# Shaping a minibinder for a halobacterial DUF4065 protein

The target was a DUF4065 domain-containing protein from Halobacteria.

Target sequence: MSQEKISQEDLVPLALLRAMGGNLQGKTRLQKLAFLLDEEKLGDRLDAYHFRKYDYGPFSKGLLEDIEDLEDKGLVDIHRSRTLGGNTRYDYEITDVGETIVSDIFSRGDASIILEDAEDIAVEYGDLPLRELIELVYEKFPEYKENSVYQY

Starting minibinder: LPDEYSLKDIAIRILQEREEDPGYSTALYDAFREAYPGVTAASVAAMDDDEFDALMRRVIRVGRRRRRR

Predicted starting complex, target first:
Amino acid sequence: MSQEKISQEDLVPLALLRAMGGNLQGKTRLQKLAFLLDEEKLGDRLDAYHFRKYDYGPFSKGLLEDIEDLEDKGLVDIHRSRTLGGNTRYDYEITDVGETIVSDIFSRGDASIILEDAEDIAVEYGDLPLRELIELVYEKFPEYKENSVYQY
Amino acid sequence: LPDEYSLKDIAIRILQEREEDPGYSTALYDAFREAYPGVTAASVAAMDDDEFDALMRRVIRVGRRRRRR
């Protein structure tokens, strides 16, 4: 098993984390921002993840698997804590080592455009409370309500 | 876009940059120096994949420890 490589699709979670200032709070926020990045910005440049209609809208299992691999590679820390309701909260953070590696990757012209796209997403959606982000995704992409359990 | 990015290639670039500019400092370089005193871009370039993976695991562990300080 090699720790040596970062795949092309890993640019999505890495760019989002970088664009959010190195931290991103919650699995659902990660999924929604990645979905919006894919739908609104990436186009043909990167076909990273396939989002399914799930409990809180668009969801990619591959995205969660990839960010766990990034934790194993030392680029991301995943902070796990308990909510008041007894569920697990996941918060994602680029490590100090990860910041150096991510800076090298995104300083190059091929990848820098992906970061620019993620920065646009962060500017437009990154400050939204999660509730508003979920509702915005359903407003823009009503087909993703089909299997939803979200209660306004 | 490349299909993948080599951490070894990135490490070599970071080490080369420090060798050319001693004022250049990164968390990655600091962790490399602690994990492998005397490390150079050339010494990393000479490693096979297993050697680099073992070093990188130490570098990651060192980097996480340094963050807590």

All structures and outcomes here are computed predictions rather than measurements, and real binding may differ.

## The two ends of the binder

The first variant combined L1E, I10V and I14M. Binder L1 nestled among target residues including L11, L46 and I114, while I10 lay against target I101, D104 and I105, and I14 against target T100. The predicted verdict was neutral, so the start remained the running best. The new E1 touched only target D110, and V10 lost target I105. The contacts don't explain why these losses were tolerated.

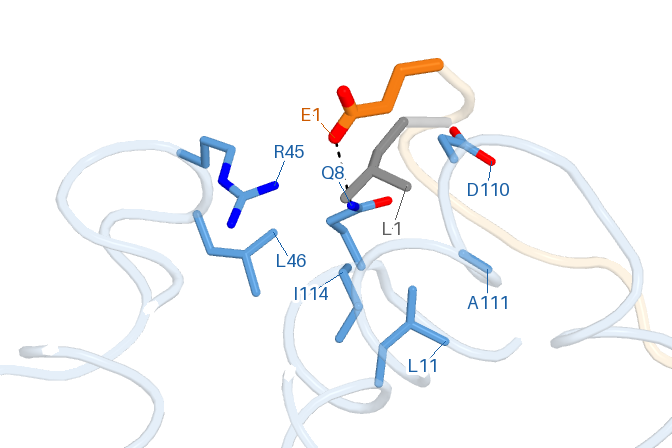
L1E near target Q8, L11 and D110, with the old side chain gray, the new one orange and target residues blue. Only one of the repeated predictions is pictured each time, with dashes for its possible hydrogen bonds; the text counts only contacts that most of the models share.

Next came R67Q, replacing an arginine that formed salt bridges with target E93 and D96. As a result, predicted affinity increased, and this became the running best. The glutamine rested against target D96 and hydrogen-bonded to its backbone, suggesting that a shorter, neutral side chain fitted well enough to outweigh the lost charge pairing.

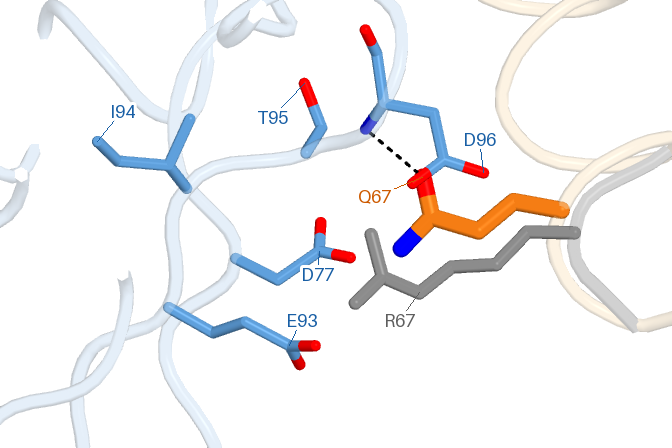
R67Q beside target E93, I94 and D96.

## The short strand and its neighbors

Y5I, I10R and A27N changed binder residues that touched target L11 and I105, the target helix around I101, and target D96, respectively. What they did to modelled binding was weaken it greatly. I5 and N27 kept their partners, but R10 traded hydrophobic packing for a salt bridge to target D104, and binder L1 loosened. A charge may be poorly suited to the greasy patch beneath position 10.

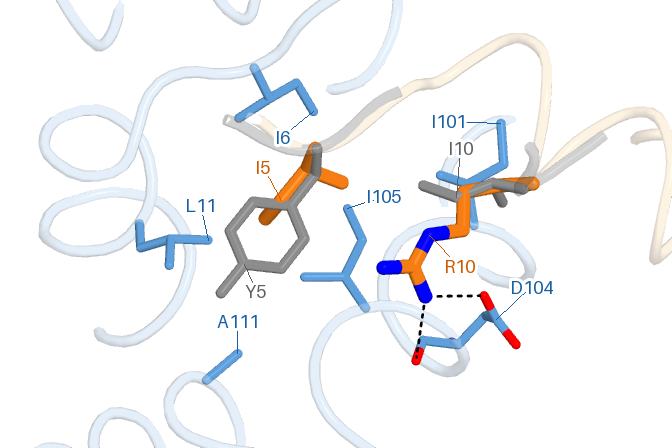
Y5I and I10R with target L11, I101, D104 and I105.

L1R, Y5L and R57W altered the binder's leucine and tyrosine next to target L11, plus an arginine by target Q3. The expected affinity trailed that of the running best by far. R1 found no stable partner, L5 lost target L11, and W57 only grazed the surface. Uncovering that target leucine may have contributed.

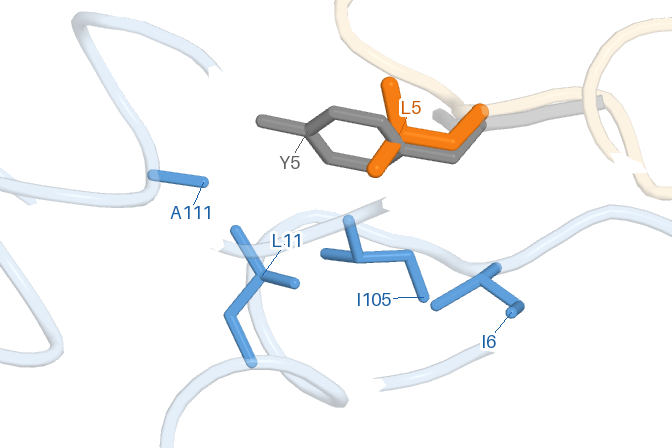
Y5L among target I6, L11, I105 and A111.

Another variant made L1Y, A27I and I60T, at residues lying against the target's L11 patch, its D96, and its K73 and G74, respectively. The computed verdict was a large loss. Y1 touched target Q8, R45 and D110 but missed the hydrophobic residues, I27 stayed on target D96, and T60 lost target K73. Poorer packing at either end was a plausible cause.

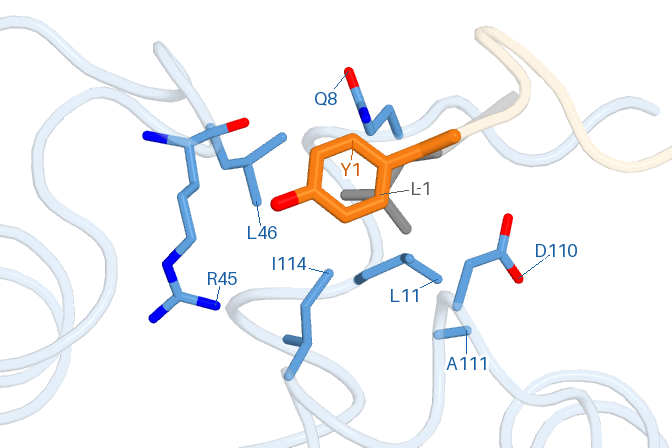
L1Y near target Q8, L11, R45 and D110.

## The helices and the target's acidic residues

R13E, A27L and D53S replaced the binder's salt-bridge partner for target D104, its alanine on target D96, and an aspartate near target E4. As a result, predicted affinity fell sharply. S53 hydrogen-bonded to target E4, while E13 paired with target R108 but faced the like charge of D104. That repulsion may have outweighed the new bonds.

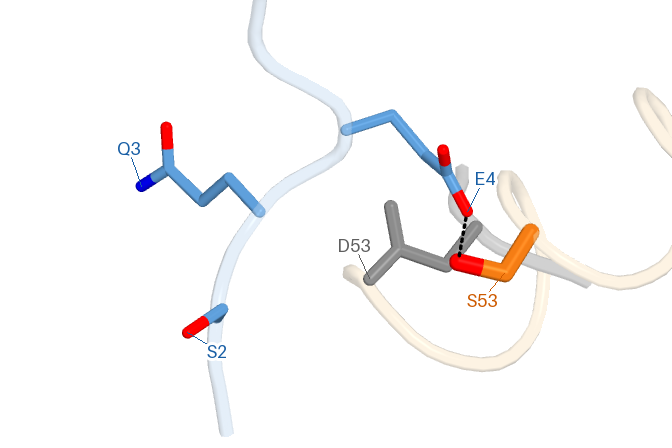
D53S beside target S2, Q3 and E4.

L28M, D53N and G63R followed. Binder L28 lay on target T100 and I101, D53 sat against target E4, and G63 skimmed target V97. Their effect on modelled binding was to weaken it. R63 gained salt bridges to target D77 and D96, but binder R64 and Q67 lost hydrogen bonds to the target backbone. The bulky arginine perhaps displaced its neighbors.

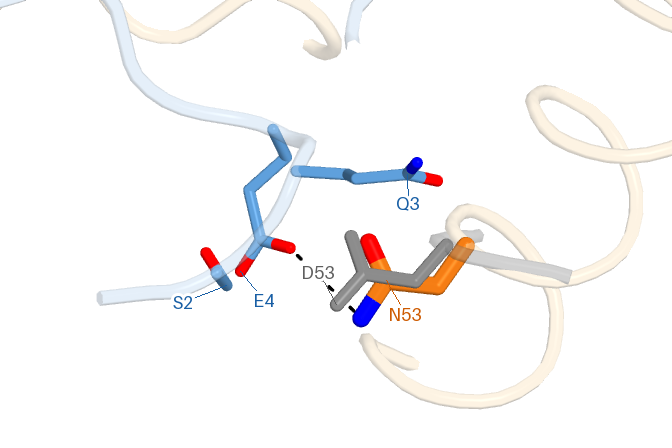
D53N beside target S2, Q3 and E4.

## Along the target's N-terminal strand

E4Y, Y5F and A27P changed a binder glutamate paired with target K5, the tyrosine on target L11 and I105, and the alanine on target D96. The predicted affinity exceeded that of the running best, and all three were carried forward. Y4 lay along target K5, F5 also reached target A111, and P27 kept target D96. Phenylalanine may have suited the nonpolar patch, and proline can steady the start of a helix, but no replacement was tested alone.

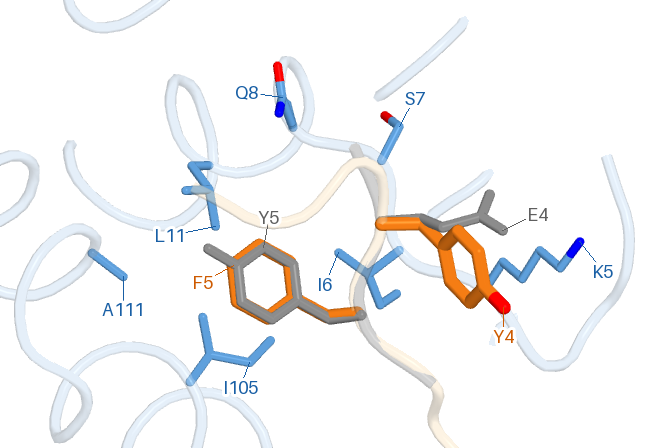
Y5F and E4Y with target K5, I6, L11 and I105.

P2L, L7S and I60Q came next. Binder P2 hydrogen-bonded through its backbone to target Q8, L7 sat among target E4, I6 and I101, and I60 met target K73 and G74. The predicted verdict was a heavy loss. The binder could not be placed reliably, leaving no new contacts to interpret. Swapping hydrophobic side chains for polar ones at 7 and 60 may have removed important support.

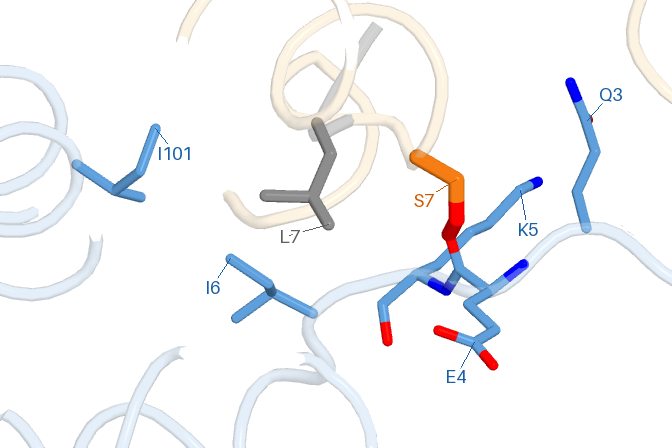
L7S with target E4, I6 and I101.

## Around the binder's first helix

K8R, R13Q and I14L involved a binder lysine brushing target E4, the arginine paired with target D104, and the isoleucine on target T100. With these replacements, computed affinity decreased. R8 formed a salt bridge to target E4, but Q13 lost the one to target D104, and L14 made no lasting contact. The new pairing apparently could not compensate.

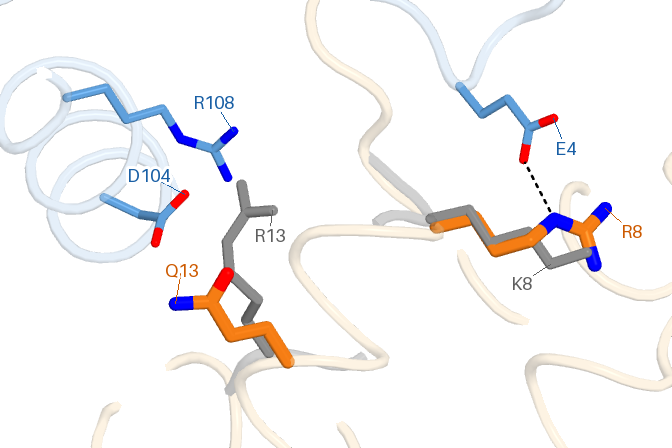
R13Q and K8R with target E4, D104 and R108.

Q16R changed a binder residue with no consistent target contact. What it did to predicted binding was leave it about as it was, and it was not kept. The arginine also found no partner, probably explaining the indifference.

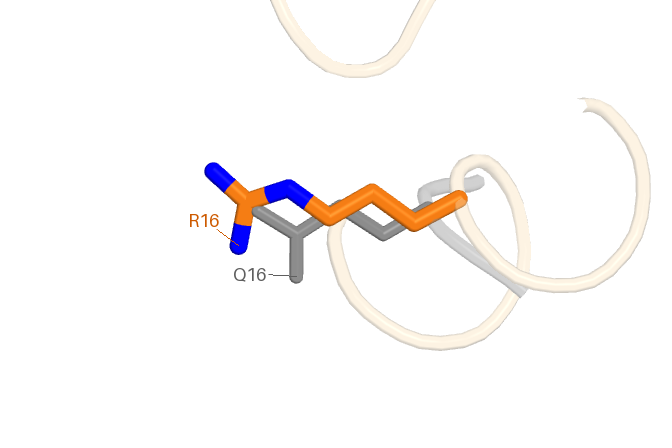
Q16R, with no target residue near enough to draw.

D3E, K8R and R13M altered residues that grazed target S7 and Q8, brushed target E4, and paired with target D104, respectively. The expected affinity fell short of the running best's. E3 remained peripheral, R8 again paired with target E4, and M13 merely leaned on target D104. This pointed again to the lost salt bridge at 13, although K8R could also have been responsible.

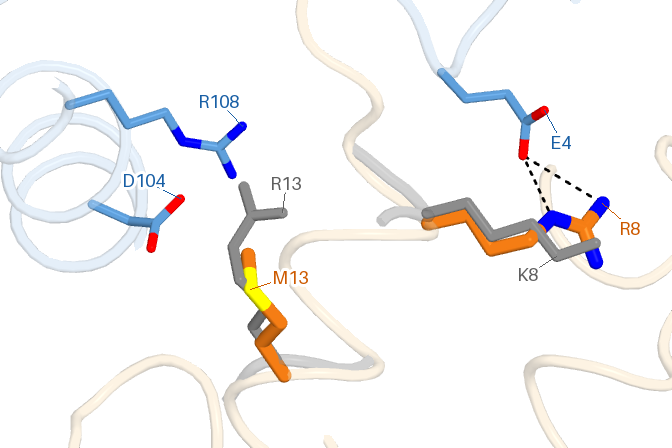
R13M and K8R with target E4, D104 and R108.

## The binder's N-terminal loop

L1K, L28F and D53E replaced the leucine on target L11 and A111, the leucine on target T100 and I101, and the aspartate by target Q3 and E4. The modelled verdict was a large loss. F28 added target V97, but K1 had no settled contact and E53 only skimmed the target. Losing the terminal packing may have hurt, though the earlier tolerance of L1E suggested that was not the whole story.

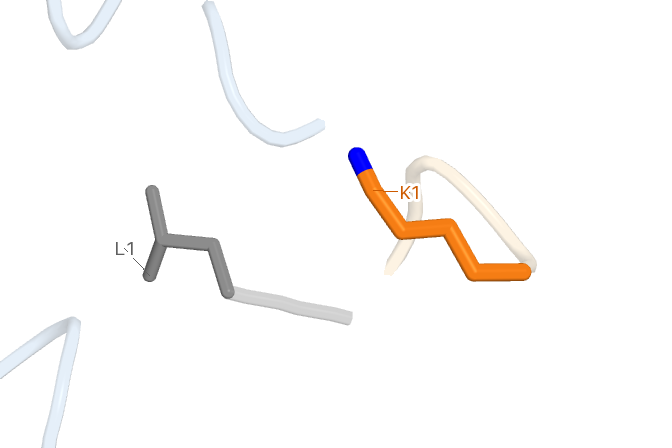
L1K, with the old binder laid onto the new pose and no target residue near enough to draw.

L1Y, P2A and R57H changed the binder's first two residues, whose backbones bonded to target Q8, and an arginine grazing target Q3. As a result, predicted affinity dropped steeply. Y1 and A2 hardly reached the target, and H57 held no contact. The loop seemed to have come loose, perhaps because tyrosine fitted poorly in leucine's place.

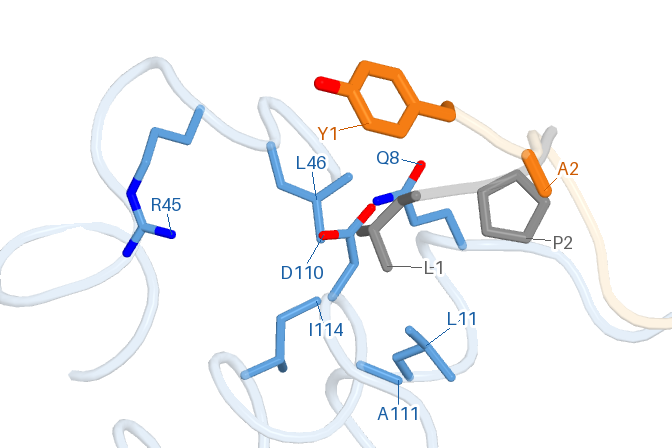
L1Y and P2A near target Q8, L11 and D110.

## The binder's C-terminal helix

Y4I, F52Y and I60V involved residues that lay on target K5, brushed target E4, and met target K73 and G74, respectively. Their effect was to weaken computed binding greatly. I4 kept target K5 and Y52 settled against target E4, but V60 lost target K73. Threonine had done the same, hinting that position 60 needed isoleucine's reach.

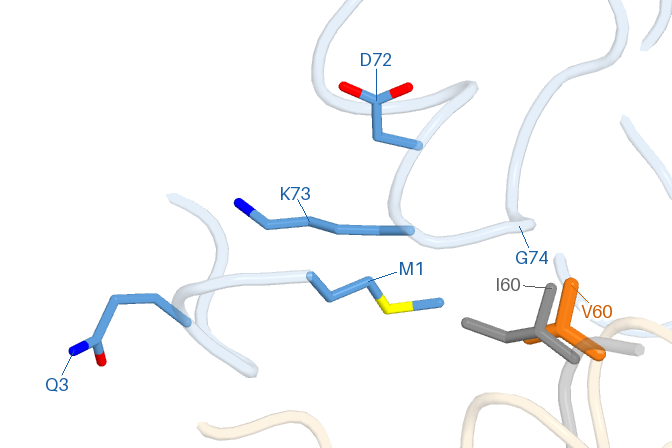
I60V beside target D72, K73 and G74.

E17Q, M56F and R57K changed a binder glutamate without a stable partner and residues only lightly touching target I101 and Q3, respectively. The predicted affinity surpassed that of the running best, and all three were kept. Q17 remained unengaged, F56 pressed against target E4 and I101, and K57 formed a salt bridge with target E4. Fuller packing and charge pairing probably helped, though their shares could not be separated.

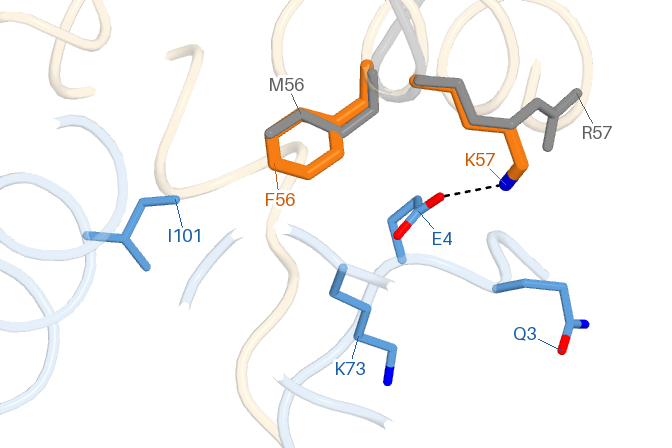
M56F and R57K with target Q3, E4 and I101.

## The whole interface

That variant was the overall best, predicted to bind far better than the start. It carried E4Y, Y5F, E17Q, A27P, M56F, R57K and R67Q.

Final sequence: LPDYFSLKDIAIRILQQREEDPGYSTPLYDAFREAYPGVTAASVAAMDDDEFDALFKRVIRVGRRRQRR

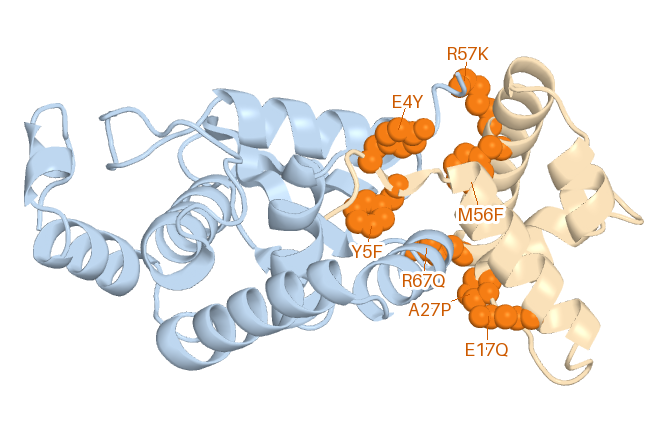
The final complex, with the target pale blue, the binder pale orange and side chains that differ from the start as orange spheres.

The predictions favored a hydrophobic binder face: L1 and F5 on target L11, L7, I10, L28 and F56 around target I101, and I60 reaching target K73. Backbone hydrogen bonds joined binder positions 5 and 7 to target I6 and E4. Around this core, they favored tyrosine at 4 along target K5, positive side chains at 13 and 57 facing target D104 and E4, and proline at 27 and glutamine at 67 against target D96. Of the retained replacements, only R67Q was tested alone.

Judging from combined replacements, the predictions argued against basic residues or tyrosine at binder position 1, aliphatic residues at 5, polar or charged ones at 7 and 10, giving up arginine at 13, and shortening position 60. They also disfavored adding salt bridges at the expense of existing packing or hydrogen bonds to the target backbone.